Researcher: A tyrosine on a target helix sits at the centre of this site, surrounded by charged and polar side chains. The target is a phosphoribosyltransferase domain-containing protein from Gammaproteobacteria.

Its sequence: MAKDYSSDKIYKLCDYPPYRRFGEDNPDRNKDTYRIMDLKNPSSNNHQSAIKHFGTNFSAGLKKLVVNIKTDKIQVAIVPSSKKGKRSSGLEAILKMVEEVAIIYDPLFLVRDEDVPASHEGGNRSIEKHINSISVKKIPDPNIPMLILDDVTTTGNSLEACEKILKKKGVTLIYKVAIGKTV

The starting 73-residue minibinder: PPQVNLAEQPEEAVDRFYDLRAERSSLARRIRKTGDGAERADLRRRFQAVAGEIYRDFGIKNLSPVLERALSQ

The predicted pose of the binder on its target:
Amino acid sequence: MAKDYSSDKIYKLCDYPPYRRFGEDNPDRNKDTYRIMDLKNPSSNNHQSAIKHFGTNFSAGLKKLVVNIKTDKIQVAIVPSSKKGKRSSGLEAILKMVEEVAIIYDPLFLVRDEDVPASHEGGNRSIEKHINSISVKKIPDPNIPMLILDDVTTTGNSLEACEKILKKKGVTLIYKVAIGKTV
Amino acid sequence: PPQVNLAEQPEEAVDRFYDLRAERSSLARRIRKTGDGAERADLRRRFQAVAGEIYRDFGIKNLSPVLERALSQ
Repeated sequence: MAKDYSSDKIYKLCDYPPYRRFGEDNPDRNKDTYRIMDLKNPSSNNHQSAIKHFGTNFSAGLKKLVVNIKTDKIQVAIVPSSKKGKRSSGLEAILKMVEEVAIIYDPLFLVRDEDVPASHEGGNRSIEKHINSISVKKIPDPNIPMLILDDVTTTGNSLEACEKILKKKGVTLIYKVAIGKTV
Repeated sequence: PPQVNLAEQPEEAVDRFYDLRAERSSLARRIRKTGDGAERADLRRRFQAVAGEIYRDFGIKNLSPVLERALSQ
């Protein structure tokens, strides 16, 4: 039986114990800590292995989603980096691995116009900073479901901000996914 | 041994590499934190065993130069 999916929930592929915590080495580092670091670093010797691992898991999850919501295609927007102009090459490579689902991805769906701090600050002020610094340069088709993808989420604020922005542009059905959720 | 390309390895080998990498990191942290000489010596033996396993099976021998000097003493 297919599992029901909710637009109110943020989904993850794994937990992410961060490399450092409270200014020190995190004793809870695990294999996913290093795998996510390799995904985020195109210069890593293990970058392609990380893309393969998470791309396989993402592909499987995406197939289940599109079957459940009964669609033959899905739009994907990537949460832009906190730095203007920086692209998430690892996430783009993951999207290119998907063969069984038609993906409509455009980096112009969400564009960072102004740098923001990479802080883990919570609350409405953080969401407002993201909303005020991100624009839609290509308007998505409102009749096609959208998935918003991030590499790591701590509070969910970037994903929620991106959802609000896209809803204002007419997208009605949105799902939110991060590769890792900070624990 | 030559460095292995993890993208060409079975998933269980890749998982084992990342488990060993995480264990090596944990041992390095414990070596720095302990005040007990006997415990530190045991941790150093275990660290070397894990680092050797990574090198033998994956061809990767990079350690921090600071940590390598501390462990060789």

How do they meet?

Modeller: Every structure and outcome here is computed, and none comes from measurement. That tyrosine is target Tyr34, and the binder's first helix lays Tyr18, Arg21, Ala22 and Ser25 against it. Binder Glu11 and Asp15 pair with target Arg35, while the opening loop rests near target Asn46 and Ser49.

Researcher: With binder alanine 22 to isoleucine and serine 25 to asparagine, is binding tightened or loosened?

Modeller: Loosened, the prediction says. Ala22 lay against target Asn30 and Tyr34, and Ser25 hydrogen-bonded to target Arg29 and Tyr34. This candidate cannot be placed reliably. The larger side chains may crowd that patch, though either could be responsible. The starting design remains the current lead.

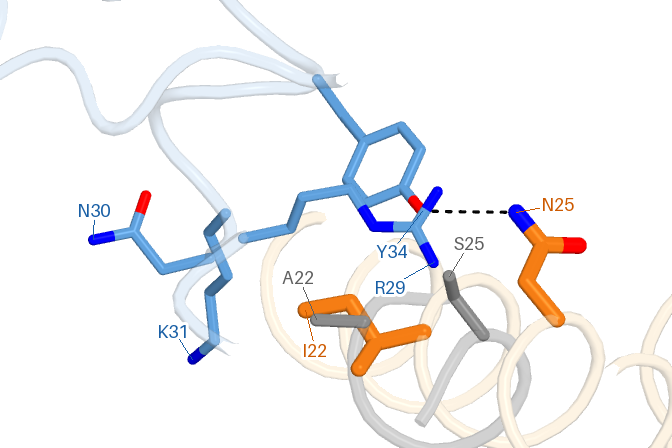
Alanine 22 to isoleucine and serine 25 to asparagine, old side chains gray and new orange, with target Arg29, Asn30, Lys31 and Tyr34 in blue. Here and below, any dashes link polar atoms that lie close in one sampled model; the text follows the consensus of the predictions, so the two can differ.

Researcher: Would glutamine 3 to asparagine, valine 4 to arginine and alanine 22 to valine bind better or worse?

Modeller: Better, as modelled, so all three carry forward. Neither new loop residue holds onto the target. Val22 keeps alanine's contacts and adds target Lys31, which also gains a salt bridge from binder Asp19. Valine plausibly fills a small gap, but its effect isn't isolated.

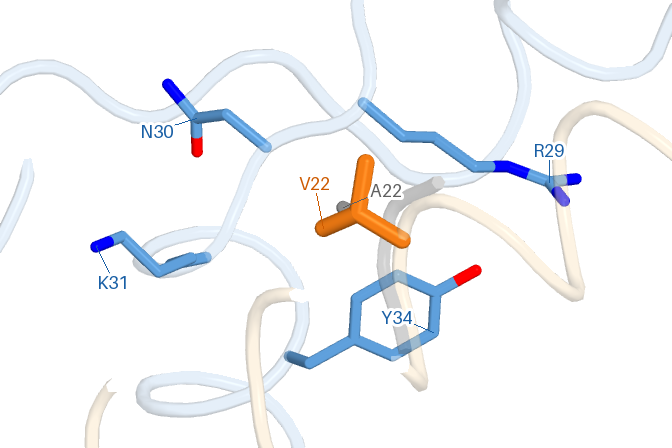
Alanine 22 to valine, with target Asn30, Lys31 and Tyr34.

Researcher: I only have budget for improved binding. Does serine 26 to alanine qualify?

Modeller: It doesn't; predicted binding is flat. Neither side chain at this first-helix position engages the target. Binder Lys33 loses its salt bridge to target Glu24 at no evident cost. Serine stays.

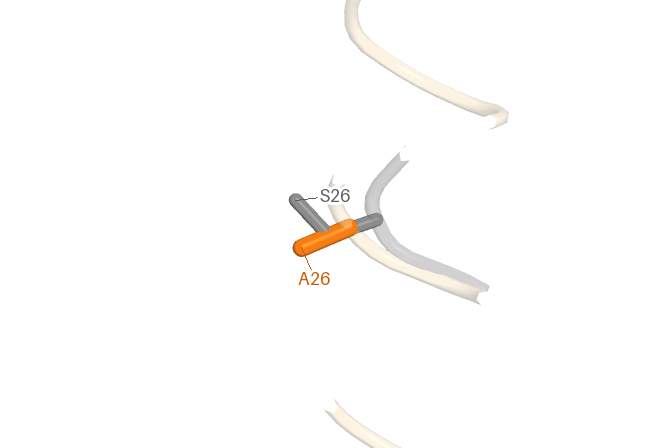
Serine 26 to alanine, with no target residue close enough to draw.

Researcher: Summarise the consequence of tyrosine 18 to tryptophan, arginine 32 to histidine and lysine 33 to tyrosine.

Modeller: Greatly reduced binding is predicted, with no dependable docked arrangement. Tyr18 nestled among target Lys31, Tyr34 and Arg35 and hydrogen-bonded to Asp38. Binder Arg32 and Lys33 paired with target Asp25 and Glu24. Tryptophan is bulkier and lacks the hydroxyl, and the other replacements remove positive charge beside an acidic loop, so any could hurt. None is kept.

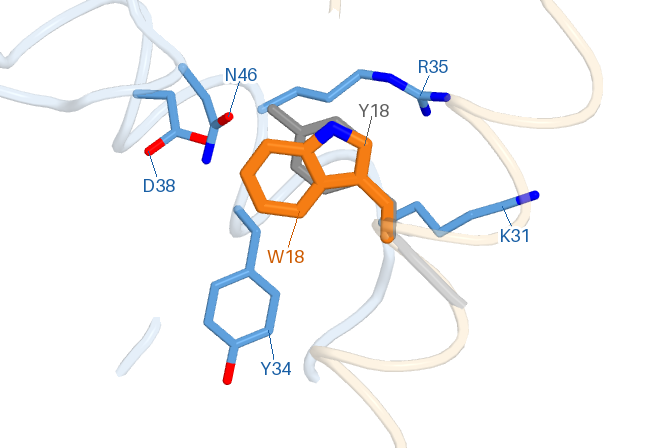
Tyrosine 18 to tryptophan, laid onto the earlier pose, with target Lys31, Tyr34, Arg35 and Asp38.

Researcher: Would arginine 40 to lysine make a stronger or weaker candidate?

Modeller: Neither; it is modelled as equivalent. This second-helix position keeps its charge and has no lasting target contact either way. The current lead stands.

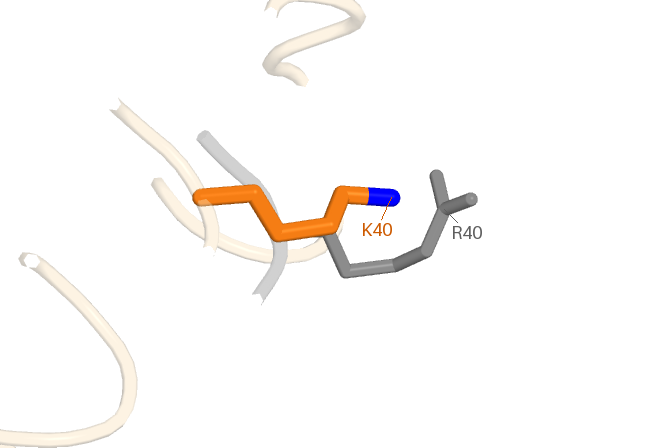
Arginine 40 to lysine, with no target residue within drawing distance.

Researcher: What's the outcome of arginine 21 to glutamate with lysine 33 to glycine?

Modeller: A large predicted reduction, so both are dropped. Arg21 leaned on target Tyr34 and paired with Asp38, while binder Lys33 paired with target Glu24. No trustworthy complex emerges. Glutamate brings like charges together and glycine can destabilise a helix, but this candidate can't separate those possibilities.

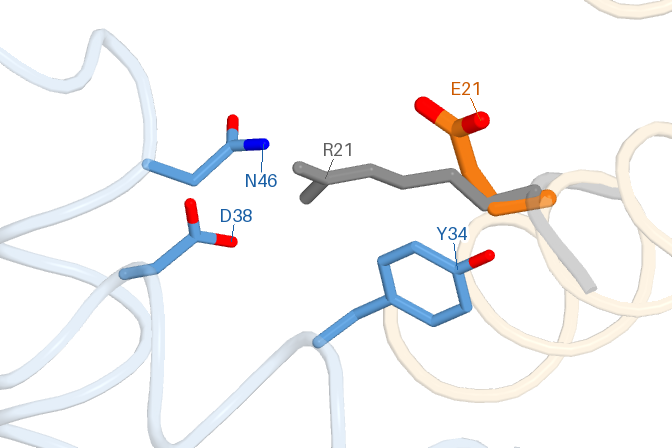
Arginine 21 to glutamate, with target Tyr34, Asp38 and Asn46.

Researcher: Do arginine 24 to alanine and isoleucine 60 to glycine tighten or loosen binding?

Modeller: They tighten it, by prediction, and both join the current lead. These positions, in the first and third helices, have no stable target contact before or after. Binder Arg69 gains contact with target Tyr19, while binder Phe17 and Lys33 lose contacts. The helices may settle differently, but the contacts offer no direct explanation.

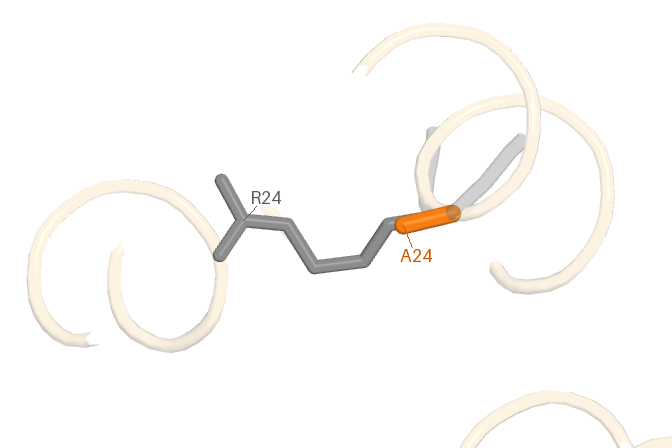
Arginine 24 to alanine, with no target residue near enough to show.

Researcher: Would leucine 6 to tyrosine with arginine 69 to methionine bind better or worse than the current lead?

Modeller: Far worse, as computed. In the opening loop, Tyr6 keeps target Asn46 and adds Ser49, but binder Ala7 loses its contact with target Gln48 and its backbone hydrogen bond to Lys52. In the third helix, Met69 keeps target Tyr19 and trades Met37 for Tyr34. A displaced loop or the lost charge might be to blame. Neither is retained.

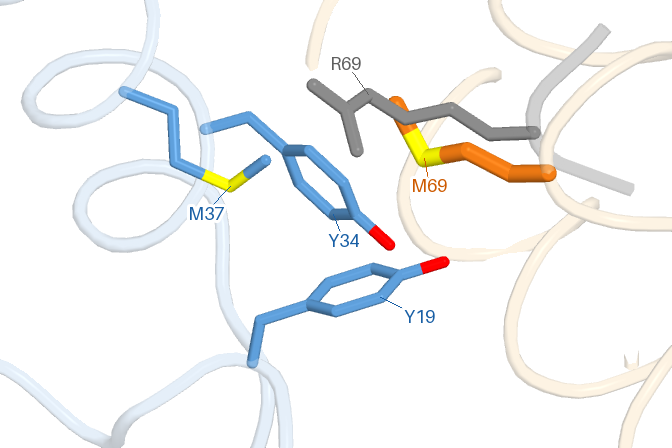
Arginine 69 to methionine, with target Tyr19, Tyr34 and Met37.

Researcher: Do tyrosine 18 to threonine, valine 22 to phenylalanine and lysine 61 to glutamine earn a place in my budget?

Modeller: They don't; predicted binding falls steeply, and the binder's placement becomes uncertain. Threonine probably can't reach target Asp38 as Tyr18 did, and phenylalanine may overfill valine's space beside target Tyr34. Binder Lys61, in the third helix, only brushed target Asn45, so the first two are likelier suspects.

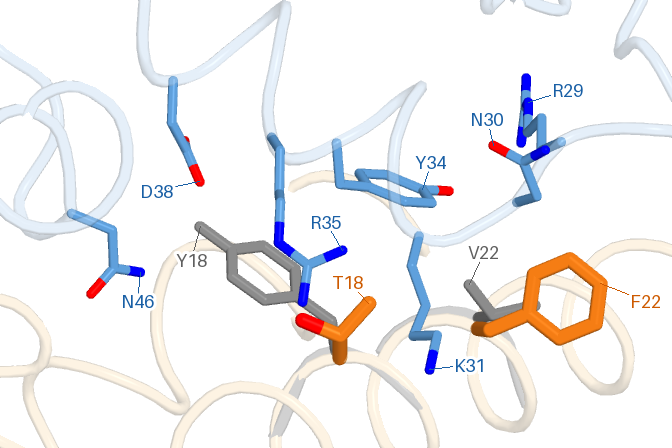
Valine 22 to phenylalanine and tyrosine 18 to threonine, laid onto the earlier pose, with target Asn30, Lys31, Tyr34 and Asp38.

Researcher: Sum up valine 22 to alanine with lysine 61 to alanine.

Modeller: Reduced binding in the model, so the current lead holds. Position 61 grazes target Asn45 either way. Ala22 keeps target Asn30 but lets go of Lys31 and Tyr34, and binder Asp19 stops resting against that lysine. This suggests valine's extra methyl groups are useful, though two things changed.

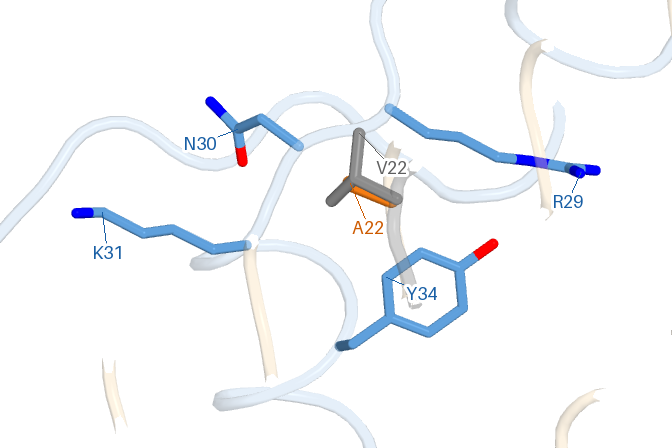
Valine 22 to alanine, with target Asn30, Lys31 and Tyr34.

Researcher: Is asparagine 62 to leucine a stronger or weaker candidate?

Modeller: Stronger, the prediction suggests, and it becomes the current lead. This third-helix position exchanges a hydrogen bond to target Asn45 for glancing contact with Asn45 and Asn46. That hardly explains the gain. Leucine favours helices more than asparagine does, so it may steady the binder.

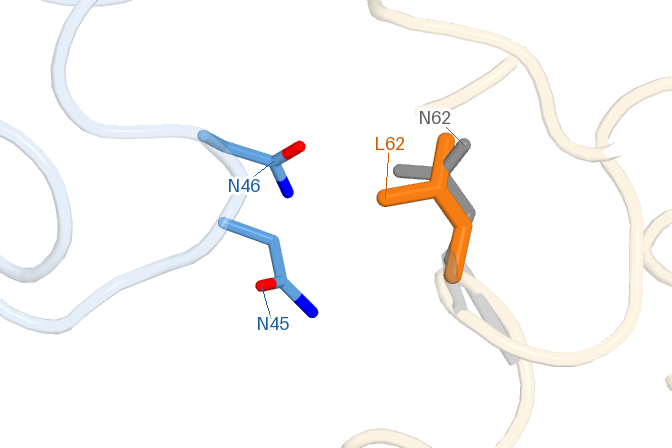
Asparagine 62 to leucine, with target Asn45 and Asn46.

Researcher: What comes of glutamate 11 to tyrosine, valine 14 to glutamine and arginine 21 to tyrosine?

Modeller: A large reduction in expected binding. Along the first helix, Gln14 gains a hydrogen bond to target Ser49, which valine only skimmed. However, Tyr11 loses glutamate's hydrogen bond to target His53, and Tyr21 stays against target Tyr34 without the Asp38 salt bridge. Lost polar contacts or added bulk may outweigh the gain. All three are discarded.

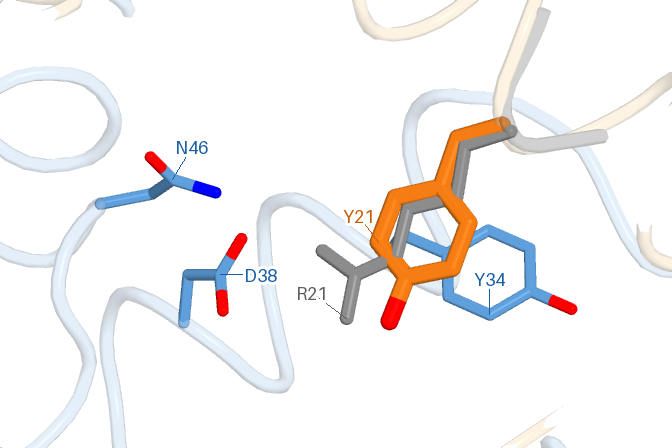
Arginine 21 to tyrosine, with target Tyr34, Asp38 and Asn46.

Researcher: With arginine 21 to glutamate alone, is binding tightened or loosened?

Modeller: Seemingly neither, as modelled, so arginine stays. Glu21 loses the bridge to target Asp38 yet still lies against Tyr34, suggesting the bridge is dispensable. The earlier loss alongside glycine 33 may therefore reflect the glycine or the combination, although the current lead has changed since.

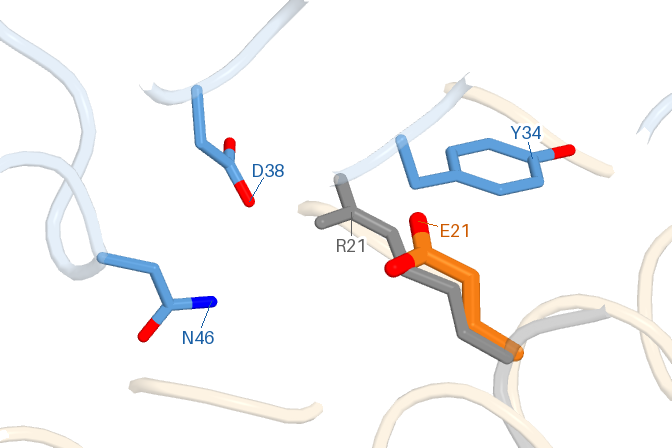
Arginine 21 to glutamate, with target Tyr34, Asp38 and Asn46.

Researcher: Would aspartate 19 to proline, serine 25 to phenylalanine and glutamine 73 to isoleucine bind better or worse?

Modeller: Far worse, by prediction, with no convincing bound structure. Asp19 paired with target Lys31, Ser25 hydrogen-bonded to target Arg29 and Tyr34, and the binder's terminal Gln73 to target Tyr19. The new side chains can't make those bonds, and proline may also kink the first helix. None carries forward.

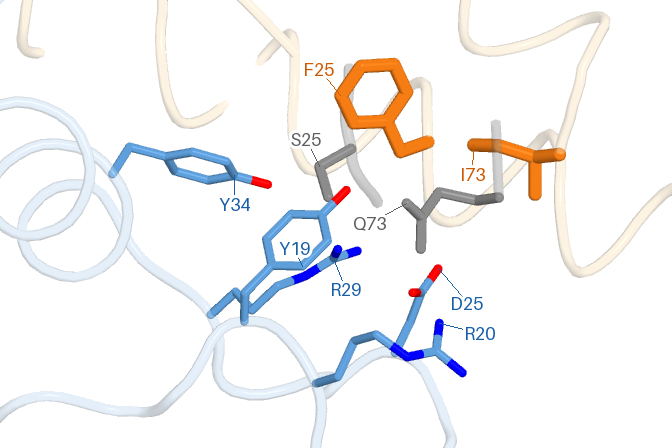
Serine 25 to phenylalanine and glutamine 73 to isoleucine, with target Tyr19, Arg29 and Tyr34.

Researcher: Does aspartate 19 to arginine qualify for my budget?

Modeller: It doesn't; computed binding is level. Arg19 still rests against target Lys31 but forfeits the salt bridge. Since even a charge reversal is tolerated, that pairing probably contributes little.

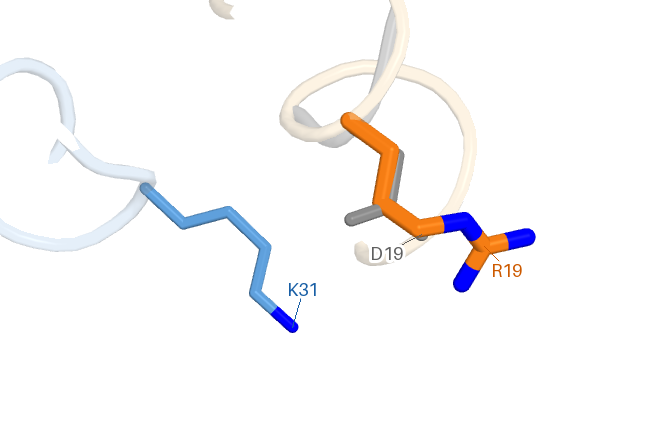
Aspartate 19 to arginine, with target Lys31.

Researcher: Summarise alanine 7 to leucine, valine 22 to alanine and leucine 62 to asparagine.

Modeller: Sharply reduced binding is expected, leaving the current lead in place. Leu7 preserves alanine's loop contacts and adds packing against target Lys52. Ala22 loses target Lys31, as does binder Asp19, while Asn62 hydrogen-bonds to target Asn46. Undoing two adopted replacements plausibly explains the drop, but Leu7 may share the blame.

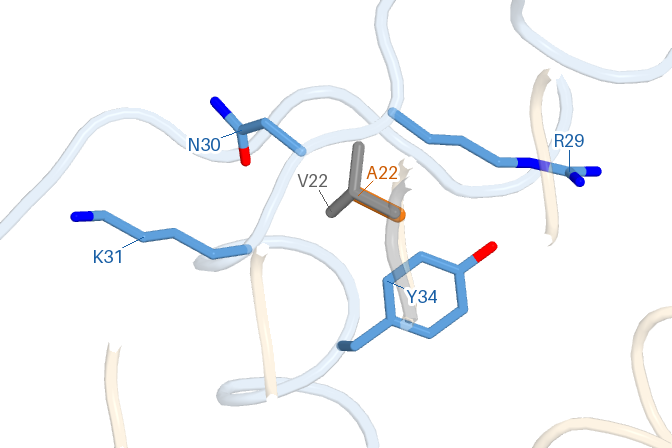
Valine 22 to alanine, with target Arg29, Asn30, Lys31 and Tyr34.

Researcher: Would phenylalanine 17 to tryptophan, arginine 21 to alanine and arginine 29 to serine make a stronger or weaker candidate?

Modeller: Weaker, in the model, so it is set aside. Either ring at first-helix position 17 only skims target Asn46. Ala21 gives up target Tyr34 and Asp38. Binder Ser29 gains a hydrogen bond to target Asp25 but loses arginine's contact with Pro27. The shorter side chains may cover too little surface.

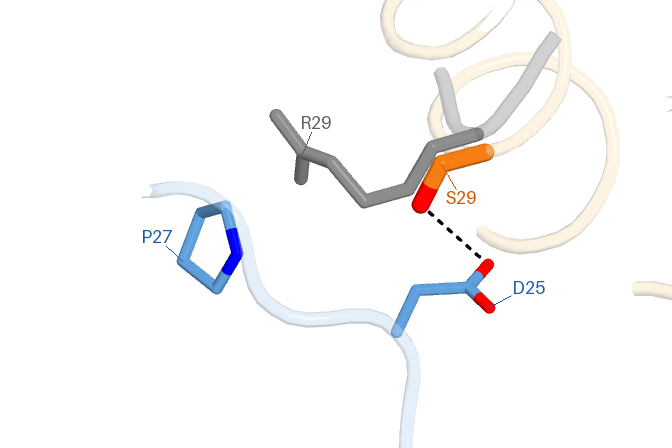
Binder arginine 29 to serine, with target Asp25 and Pro27.

Researcher: What's the outcome of arginine 21 to alanine by itself?

Modeller: A predicted reduction, so arginine remains. Alanine holds neither target Tyr34 nor Asp38, and binder Arg69 picking up both doesn't compensate. Glutamate kept the Tyr34 contact and was tolerated, so reach probably matters more than charge. Tyrosine kept it too, but its poor result involved other replacements.

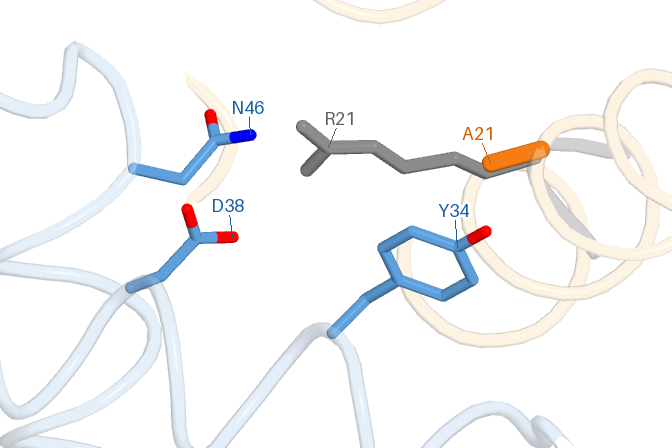
Arginine 21 to alanine, with target Tyr34, Asp38 and Asn46.

Researcher: Which design comes out best overall?

Modeller: This one, predicted to bind far better than the start, with a confidently modelled interface: PPNRNLAEQPEEAVDRFYDLRVEASSLARRIRKTGDGAERADLRRRFQAVAGEIYRDFGGKLLSPVLERALSQ

It carries glutamine 3 to asparagine, valine 4 to arginine, alanine 22 to valine, arginine 24 to alanine, isoleucine 60 to glycine and asparagine 62 to leucine.

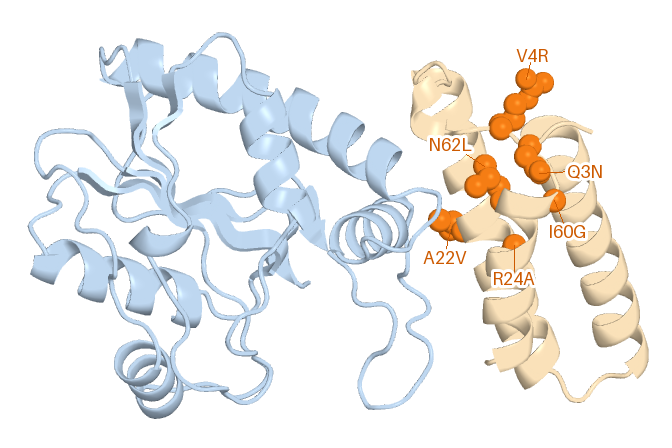
The whole final complex, target pale blue and binder pale orange, with side chains that differ from the start as orange spheres.

Researcher: What does this target want from a binder?

Modeller: The predictions favour a helix fitted closely around target Tyr34. On the binder, that means tyrosine at 18 to reach target Asp38, a side chain at 21 long enough to lie on the target ring, a modest hydrophobic group such as valine at 22, and a small hydrogen-bonding residue at 25. Around that core, binder Asp15 pairs with target Lys31 and Arg35, binder arginines 29 and 32 meet the loop bearing target Asp25, and binder Ala7 offers its backbone to target Lys52. Leucine is favoured over asparagine at binder position 62 despite scant contact, while the charges at 19 and 21 look negotiable.

The predictions argue against alanine at 21. Less certainly, because the replacements came in groups, they also argue against resizing Tyr18, shrinking Val22, adding bulk at 6, 22 or 25, and putting proline or glycine into the binding helix.